# Reviewing a helical minibinder against a Streptomyces DUF3168 protein

This site on the DUF3168 domain-containing protein from Streptomyces poses a problem of mixed chemistry. Its strands expose hydrophobic side chains and open glycine backbone beside acidic residues, so a binder has to cover greasy surface while finding partners for polar groups. All structures and outcomes here are predictions from modelled interfaces, not measurements.

Target sequence: MPPVFPDVEAMVIDFLRDRLPNGVEFGTFVPHEYDGANPFVVVHRIGGFMNWPALDNATVEIEVWSDSREHGHDVAQLVVSELMGTRLTGQPFARVVVIAGLVYMVEDVTELSQWVSTYQISVRPERG

Starting binder, 71 residues: SIYRALKKIRKVLVVKMMDRTRRLEEYAERMHESGDDEVKAIIDDEYDPTLAELQALERAYVIVMNELAAQ

Backbone model:
């Protein structure tokens, strides 16, 4: 049987949910009418290539949305810290590389705070 | 402004990168269902050229993100 690779977005969300403070919310898109009160972490796979059958090398963009530049930054720094920490054990990700460090942006329409960082995240097959 | 223009360019690059990623996934699925001769043709004619485009888009994306960080 050929290898099957996990959903990297779901895998990153689950990893972060287990490790970030209560009150931080997660998804692959910002909910309708999000107001910024609770930090919201959006995980997007925006690229990558498969080193078949050994690894799936995903390019993952992570956006921390909130109504507070400082609170958003605190959460974003935890995201960076937790993801980079997996390099110490090689779990659950085979490899994590920072492609672009934290960048502050203000969303044009909502004026909500965004802290954006980008990673290459390599994952092992689930089976095969 | 340069800042606003860079944000728009980032959005365009992300859309293009995601399109190429989806196409690579489709080619990989087709290769999974194919014999050796068909796999080689898919690699040469579809997968490798699309991967090269994605890699070029990623390089541009990094430049844009680095410029945004400097603002």
């Amino acid at each position: 049987m050929p290898p099957v690779f996990p959903d990297v977005e779901a895998m990153v969300i689950d990893f972060l949910r287990d490790r970030l403070p209560n009150g931080v919310e997660f998804g692959t898109f910002v909910p309708h009418e999000y107001d910024g009160a609770n930090p919201f972490v959006v995980v997007h796979r925006i690229g990558g290539f498969m080193n078949w059958p050994a690894l799936d090398n995903a390019t993952v963009e992570i956006e921390v949305w909130s109504d507070s530049r400082e609170h958003g930054h605190d959460v974003a720094q935890l995201v960076v810290s937790e993801l980079m920490g997996t390099r110490l054990t090689g779990q659950p990700f085979a490899r994590v590389v920072v492609i672009a460090g934290l960048v502050y942006m203000v969303e044009d329409v909502t004026e909500l705070s965004q802290w954006v960082s980008t990673y290459q995240i390599s994952v092992r097959p689930e089976r095969g | 402004s340069i800042y606003r223009a860079l944000k728009k360019i980032r959005k365009v690059l992300v859309v293009k990168m995601m399109d190429r990623t989806r196409r690579l996934e489709e080619y990989a699925e087709r290769m999974h269902e194919s014999g050796d001769d068909e796999v080689k043709a898919i690699i040469d004619d579809e997968y490798d050229p699309t991967l090269a485009e994605l890699q070029a888009l990623e390089r541009a994306y990094v430049i844009v993100m680095n410029e945004l960080a400097a603002q």

The binder's first helix crosses target Ile46 and offers basic side chains to target Glu61, Glu63 and Asp108. Its second helix runs from target Phe49 to Val103. Each trial modifies the parent, the best design so far, and its substitutions carry forward only where stated.

## Trial 1: K11R+V14I

My prediction is that K11R+V14I strengthens binding. In the first helix, binder Lys11 has no lasting partner, whereas Arg11 forms a salt bridge with target Asp108. Binder Ile14 rests on target Ile46 as valine does, with more hydrophobic bulk. Either could help, and this variant becomes the parent.

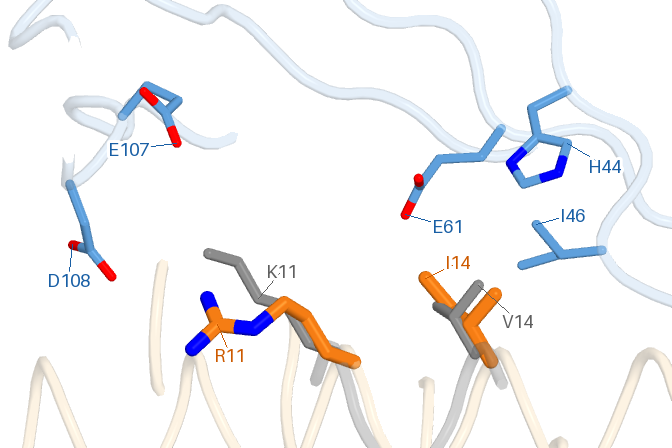
K11R and V14I near target Ile46 and Asp108, with old side chains gray, new ones orange and target residues blue. Here and below, any dashes link polar atoms that lie close in one sampled model; some don't hold up in repeat predictions, and the text doesn't count them.

## Trial 2: R11F+L68V

Introduced into the parent, R11F+L68V is a predicted setback for binding. Binder Phe11 gives up the salt bridge to target Asp108. In the second helix, binder Val68 meets target Val103 and Met105 more fully than leucine does, apparently without making up the loss.

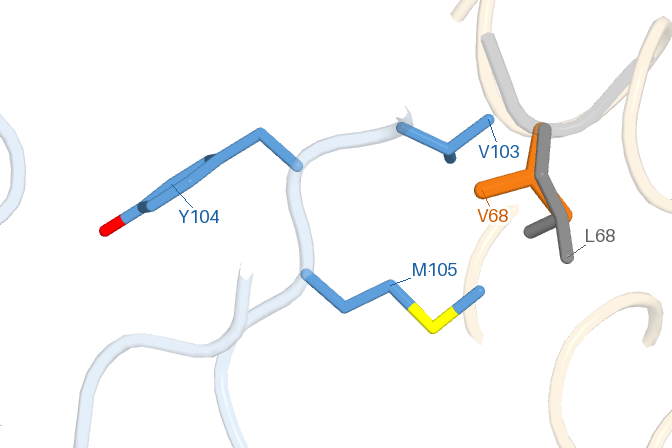
L68V beside target Val103, Tyr104 and Met105.

## Trial 3: Y3M+M17Y+M18I

Once Y3M+M17Y+M18I is introduced, the modelled interaction weakens. Binder Met3 lacks tyrosine's hydrogen bond to the target Val106 backbone, and binder Ile18 keeps target Ile46 but loses His44. Binder Tyr17 gains a hydrogen bond to target Thr59 while binder Glu58 loses its own, which may amount to a mere exchange.

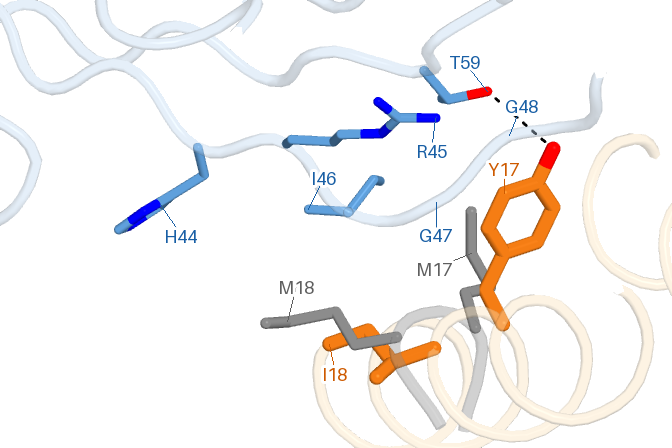
M17Y and M18I near target His44, Ile46 and Thr59.

## Trial 4: E25R+Y61F+V62A

I expect E25R+Y61F+V62A to weaken binding greatly. Binder Phe61 preserves the ring packing but lacks the hydroxyl that bonds to target Glu61 and Thr118. Binder Arg25 newly reaches target Met50 and Asp56, yet lies near target Arg45, where repulsion is plausible. Binder position 62 only grazes target Ile99 either way.

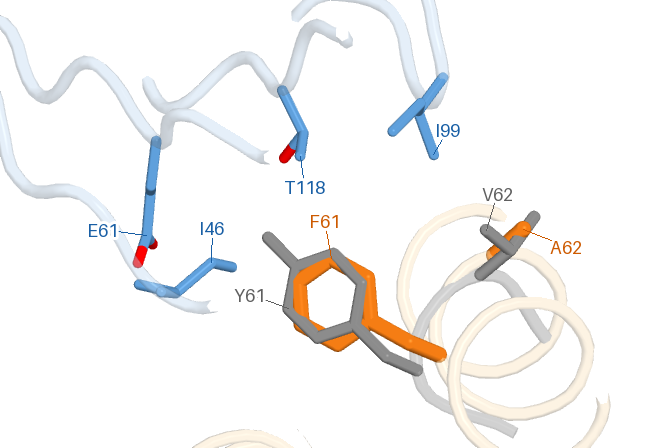
Y61F and V62A with target Ile46, Glu61, Ile99 and Thr118.

## Trial 5: K7L+I14S+Y61F

In this binder, K7L+I14S+Y61F is a major setback for predicted binding. No reliable placement emerges, so the explanation rests on the parent's contacts. The substitutions remove the charge facing target Asp108, hydrophobic cover for target Ile46 and the hydroxyl serving target Glu61 and Thr118.

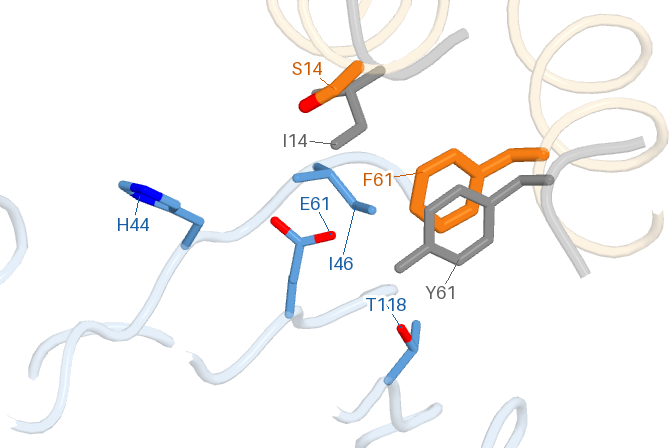
Y61F and I14S among target His44, Ile46, Glu61 and Thr118.

## Trial 6: Y3D+A69F

With Y3D+A69F in place, the computed interaction weakens. Binder Asp3 loses the hydrogen bond to the target Val106 backbone and may also be unwelcome near an acidic surface. Binder Phe69 touches target Val103 just as alanine does, finding no new partner.

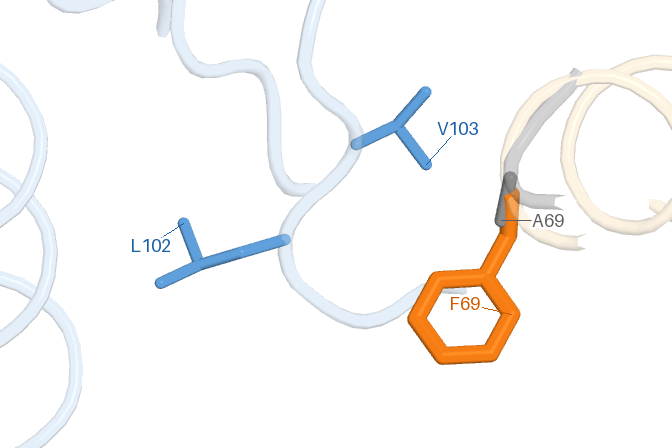
A69F next to target Leu102 and Val103.

## Trial 7: E58L+V62Y+M65V

My expectation is that E58L+V62Y+M65V sharply weakens binding. Binder Met65 lies across target Ala100, Val103, Met105 and Val116, a patch the shorter valine hardly reaches. Binder Leu58 forfeits the hydrogen bond to target Thr59. Better contact between binder Tyr62 and target Ile99 seems insufficient compensation.

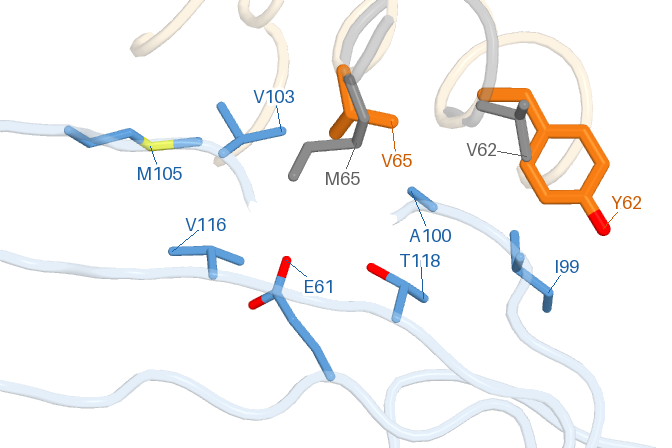
M65V and V62Y with target Ile99, Ala100, Val103, Met105 and Val116.

## Trial 8: K7R+M17K+H32N

Added to the parent, K7R+M17K+H32N is a severe predicted setback, leaving the binder's position uncertain. Binder Lys17 would put a charge against hydrophobic target Ile46, and binder Asn32 replaces a ring resting on target Pro2 and Trp52. Binder Arg7 keeps its charge but changes shape. Any of these could contribute.

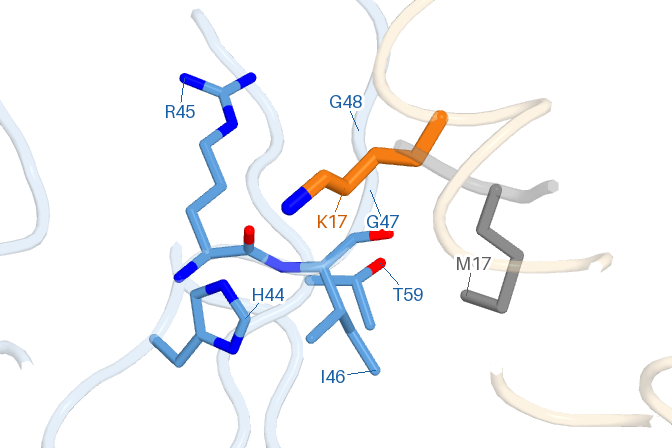
M17K laid onto the parent's pose, near target Ile46, Gly47 and Thr59.

## Trial 9: I14P+L68S

Once I14P+L68S is introduced, the predicted interaction weakens greatly, with no trustworthy bound arrangement. Proline lacks a backbone amide hydrogen and probably distorts the first helix where it crosses target Ile46. Binder Leu68 only brushes target Val103 and Met105, making its replacement the less likely cause.

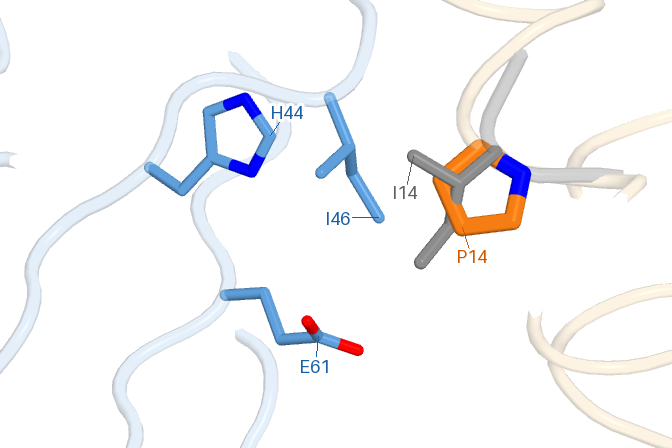
I14P overlaid on the parent's pose, beside target His44, Ile46 and Glu61.

## Trial 10: I14W+T21Q+A69M

I predict that I14W+T21Q+A69M weakens binding substantially. Binder Trp14 adds contact with target His44 and Glu61, and binder Met69 with target Gly101. However, binder Gln21 trades threonine's bond to the target Gly48 backbone for contact with Arg45, and binder Tyr61 loses target Thr118. The larger side chains may disturb a close fit.

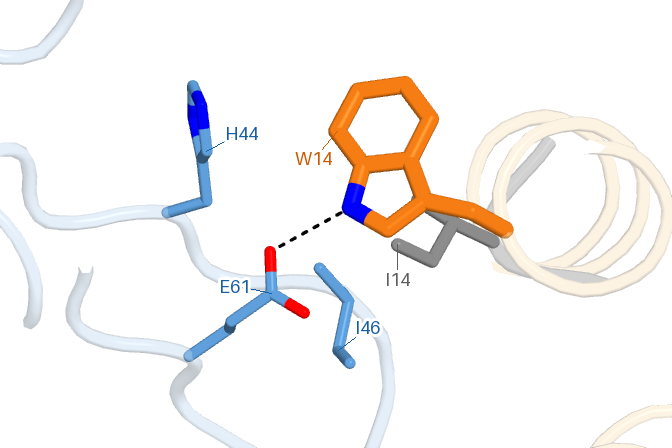
I14W beside target His44, Ile46 and Glu61.

## Trial 11: K7Y+M65W

Introduced into this binder, K7Y+M65W is a large setback for modelled binding, and no dependable complex results. Binder Tyr7 cannot reproduce lysine's salt bridge to target Asp108. Binder Trp65 may be too bulky and rigid for the patch around target Val103 that methionine covers.

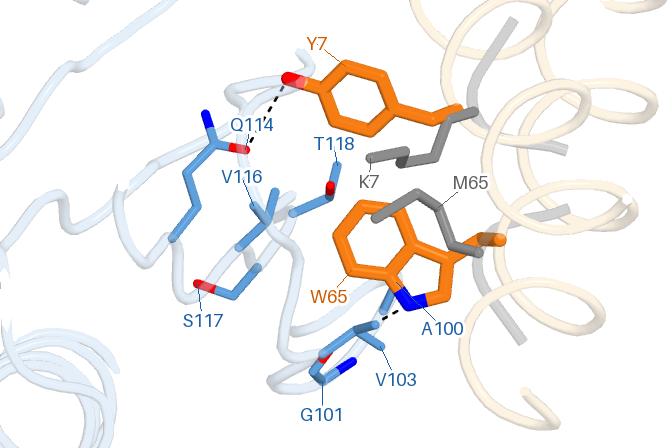
M65W and K7Y, with target Ala100, Val103 and Val116.

## Trial 12: K7R+R10K+Y61L

After K7R+R10K+Y61L, the computed interaction is far weaker and its geometry unresolved. Binder Lys10 remains positive but may not span target Glu61 and Glu63 as arginine's broad guanidinium does. Binder Leu61 lacks both the ring and hydroxyl that meet target Thr118. The effect of binder Arg7 again cannot be separated.

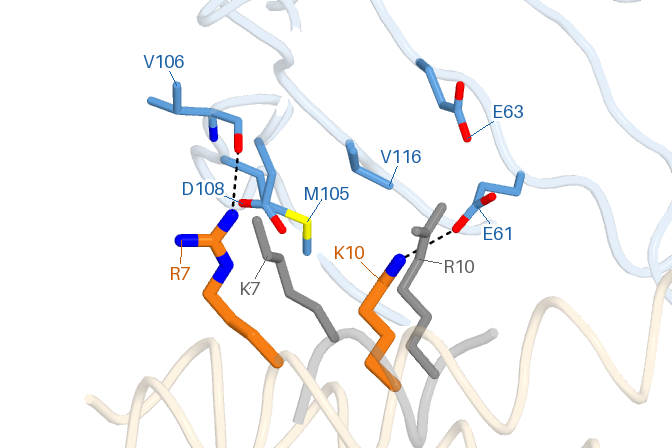
R10K and K7R near target Glu61, Glu63, Val106 and Asp108.

## Trial 13: R11F+Y61F

My prediction is that R11F+Y61F weakens binding. Binder Phe11 loses target Asp108, while binder Phe61 retains its packing without the hydrogen bonds to target Glu61 and Thr118. The decline is smaller than in trials 4 and 5, suggesting that Y61F alone does not explain those results.

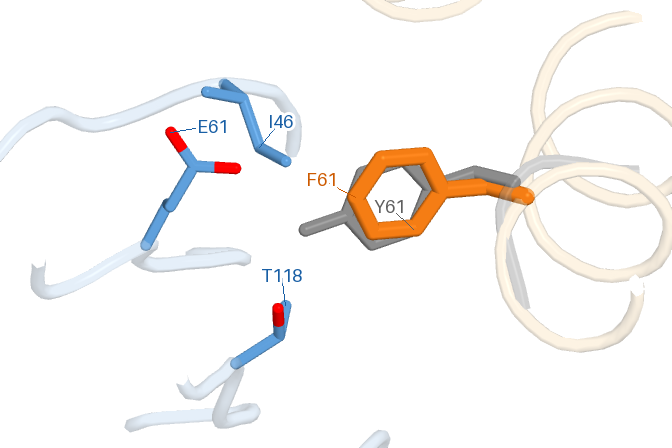
Y61F against target Ile46, Glu61 and Thr118.

## Trial 14: A5I+V12A

In the parent, A5I+V12A is an essentially neutral change for predicted binding. Neither of these first-helix positions engages the target consistently, before or after, which probably explains the tolerance. The parent stays.

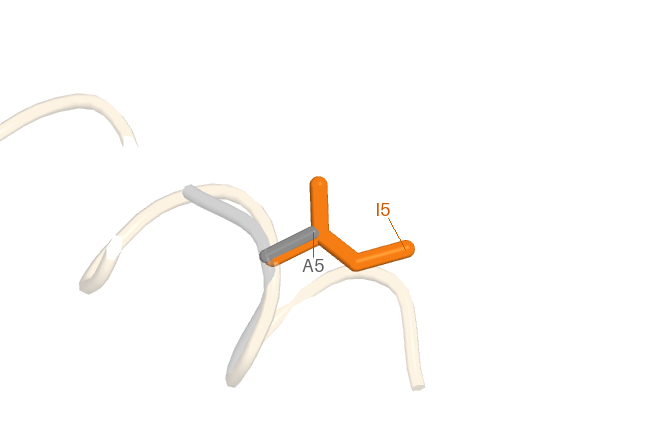
A5I, with no target residue close enough to draw.

## Trial 15: M17N+M18E+Y47M

Once M17N+M18E+Y47M is introduced, the modelled interaction weakens sharply. Binder Glu18 abandons target His44 and Ile46, and binder Met47 loses tyrosine's bond to the target Met50 backbone. Binder Asn17 gains a bond to the target Arg45 backbone, but the whole binder shifts, rearranging contacts as far away as its Tyr3. The replaced residues may help set its alignment.

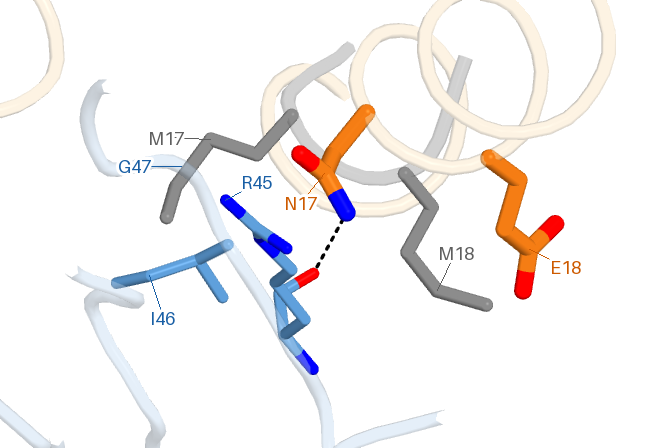
M17N and M18E near target Arg45, Ile46 and Gly47, with the parent laid onto the new pose.

## Trial 16: R10V+M18Y+L51D

I expect R10V+M18Y+L51D to weaken binding severely. The variant cannot be placed with confidence. Binder Val10 removes the charge paired with target Glu61 and Glu63, binder Asp51 would face target Phe49 with a carboxylate instead of leucine, and binder Tyr18 might crowd target Ile46.

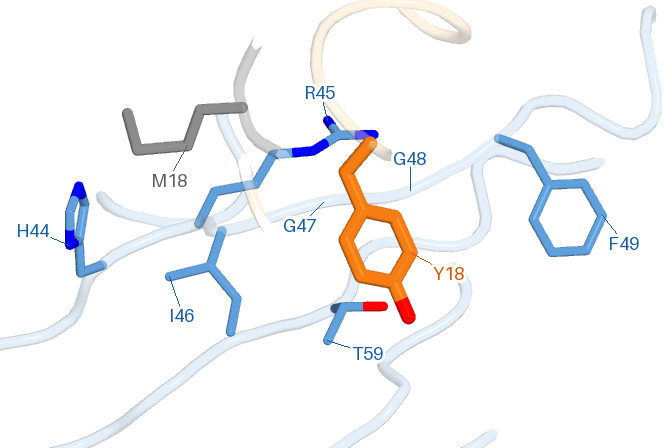
M18Y superimposed on the parent's pose, near target His44, Arg45 and Ile46.

## Trial 17: I2R+M18Q+E25F

Introduced into this binder, I2R+M18Q+E25F is a predicted improvement for binding. Binder Gln18, similar in length to methionine, keeps contact with target Ile46 while hydrogen bonding to target His44 and the Arg45 backbone. Binder Phe25 lies against target Arg45 and Met50, where glutamate has no stable contact. Both plausibly contribute, whereas binder position 2 remains unengaged. This variant becomes the parent.

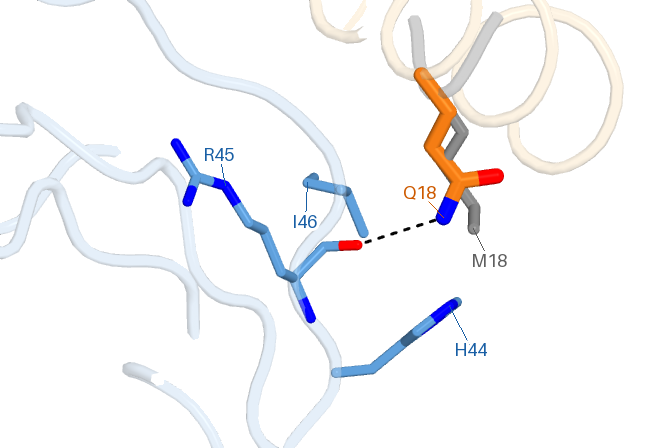
M18Q beside target His44, Arg45 and Ile46.

## Trial 18: A28V+M31Y+H32A

With A28V+M31Y+H32A introduced, the predicted interaction persists almost unaltered. Binder Val28 meets target Met50 and Trp52 more fully than alanine does, and binder Tyr31 now skims that tryptophan. Binder Ala32 keeps target Trp52 but loses Pro2. Gains and losses may cancel, and the parent stays.

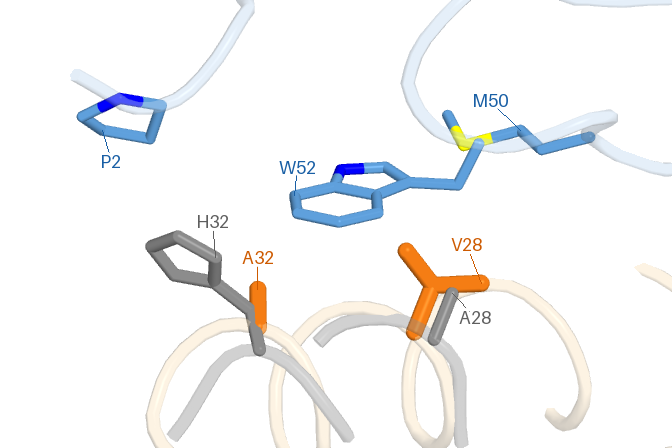
H32A and A28V near target Pro2, Met50 and Trp52.

## The resulting design: I2R+K11R+V14I+M18Q+E25F

The best design overall comes from trial 17 and includes the substitutions of trial 1. It is predicted to bind better than the starting binder, with a confidently modelled interface.

Final sequence: SRYRALKKIRRVLIVKMQDRTRRLFEYAERMHESGDDEVKAIIDDEYDPTLAELQALERAYVIVMNELAAQ

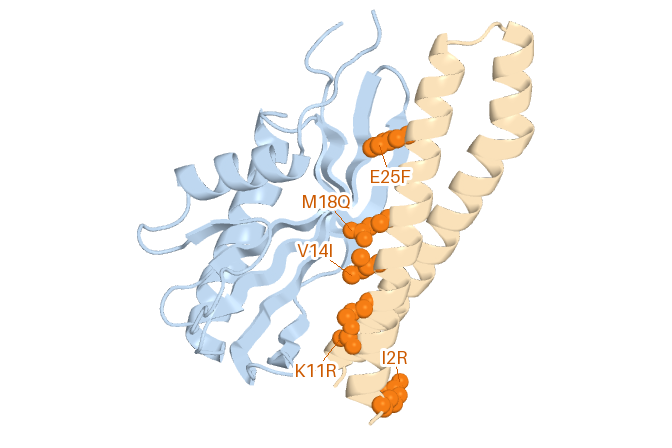
The final complex, with the target pale blue, the binder pale orange and side chains that differ from the start as orange spheres.

## What this target wants from a binder

The predictions favor positive charge opposite the acidic patch: binder Lys7 for target Asp108, and binder Arg10 for target Glu61 and Glu63. Binder Arg11 also appears useful, although its salt bridge is not among the final model's steady contacts.

They favor moderately sized hydrophobic side chains, with binder Ile14 and Met17 over target Ile46, binder Leu51 on target Phe49, and flexible binder Met65 around target Val103. Binder Phe25 extends this cover to target Met50. Hydrogen bonds accompany the packing: binder Tyr3, Gln18, Thr21 and Tyr47 reach target backbone, while binder Tyr61 supplies both a ring and a hydroxyl.

Variants fare poorly in the predictions when they remove these polar partners, put charge on the hydrophobic contacts, place proline or tryptophan at binder position 14, or markedly resize binder position 65. Because every trial combines substitutions, each single-position preference remains an inference.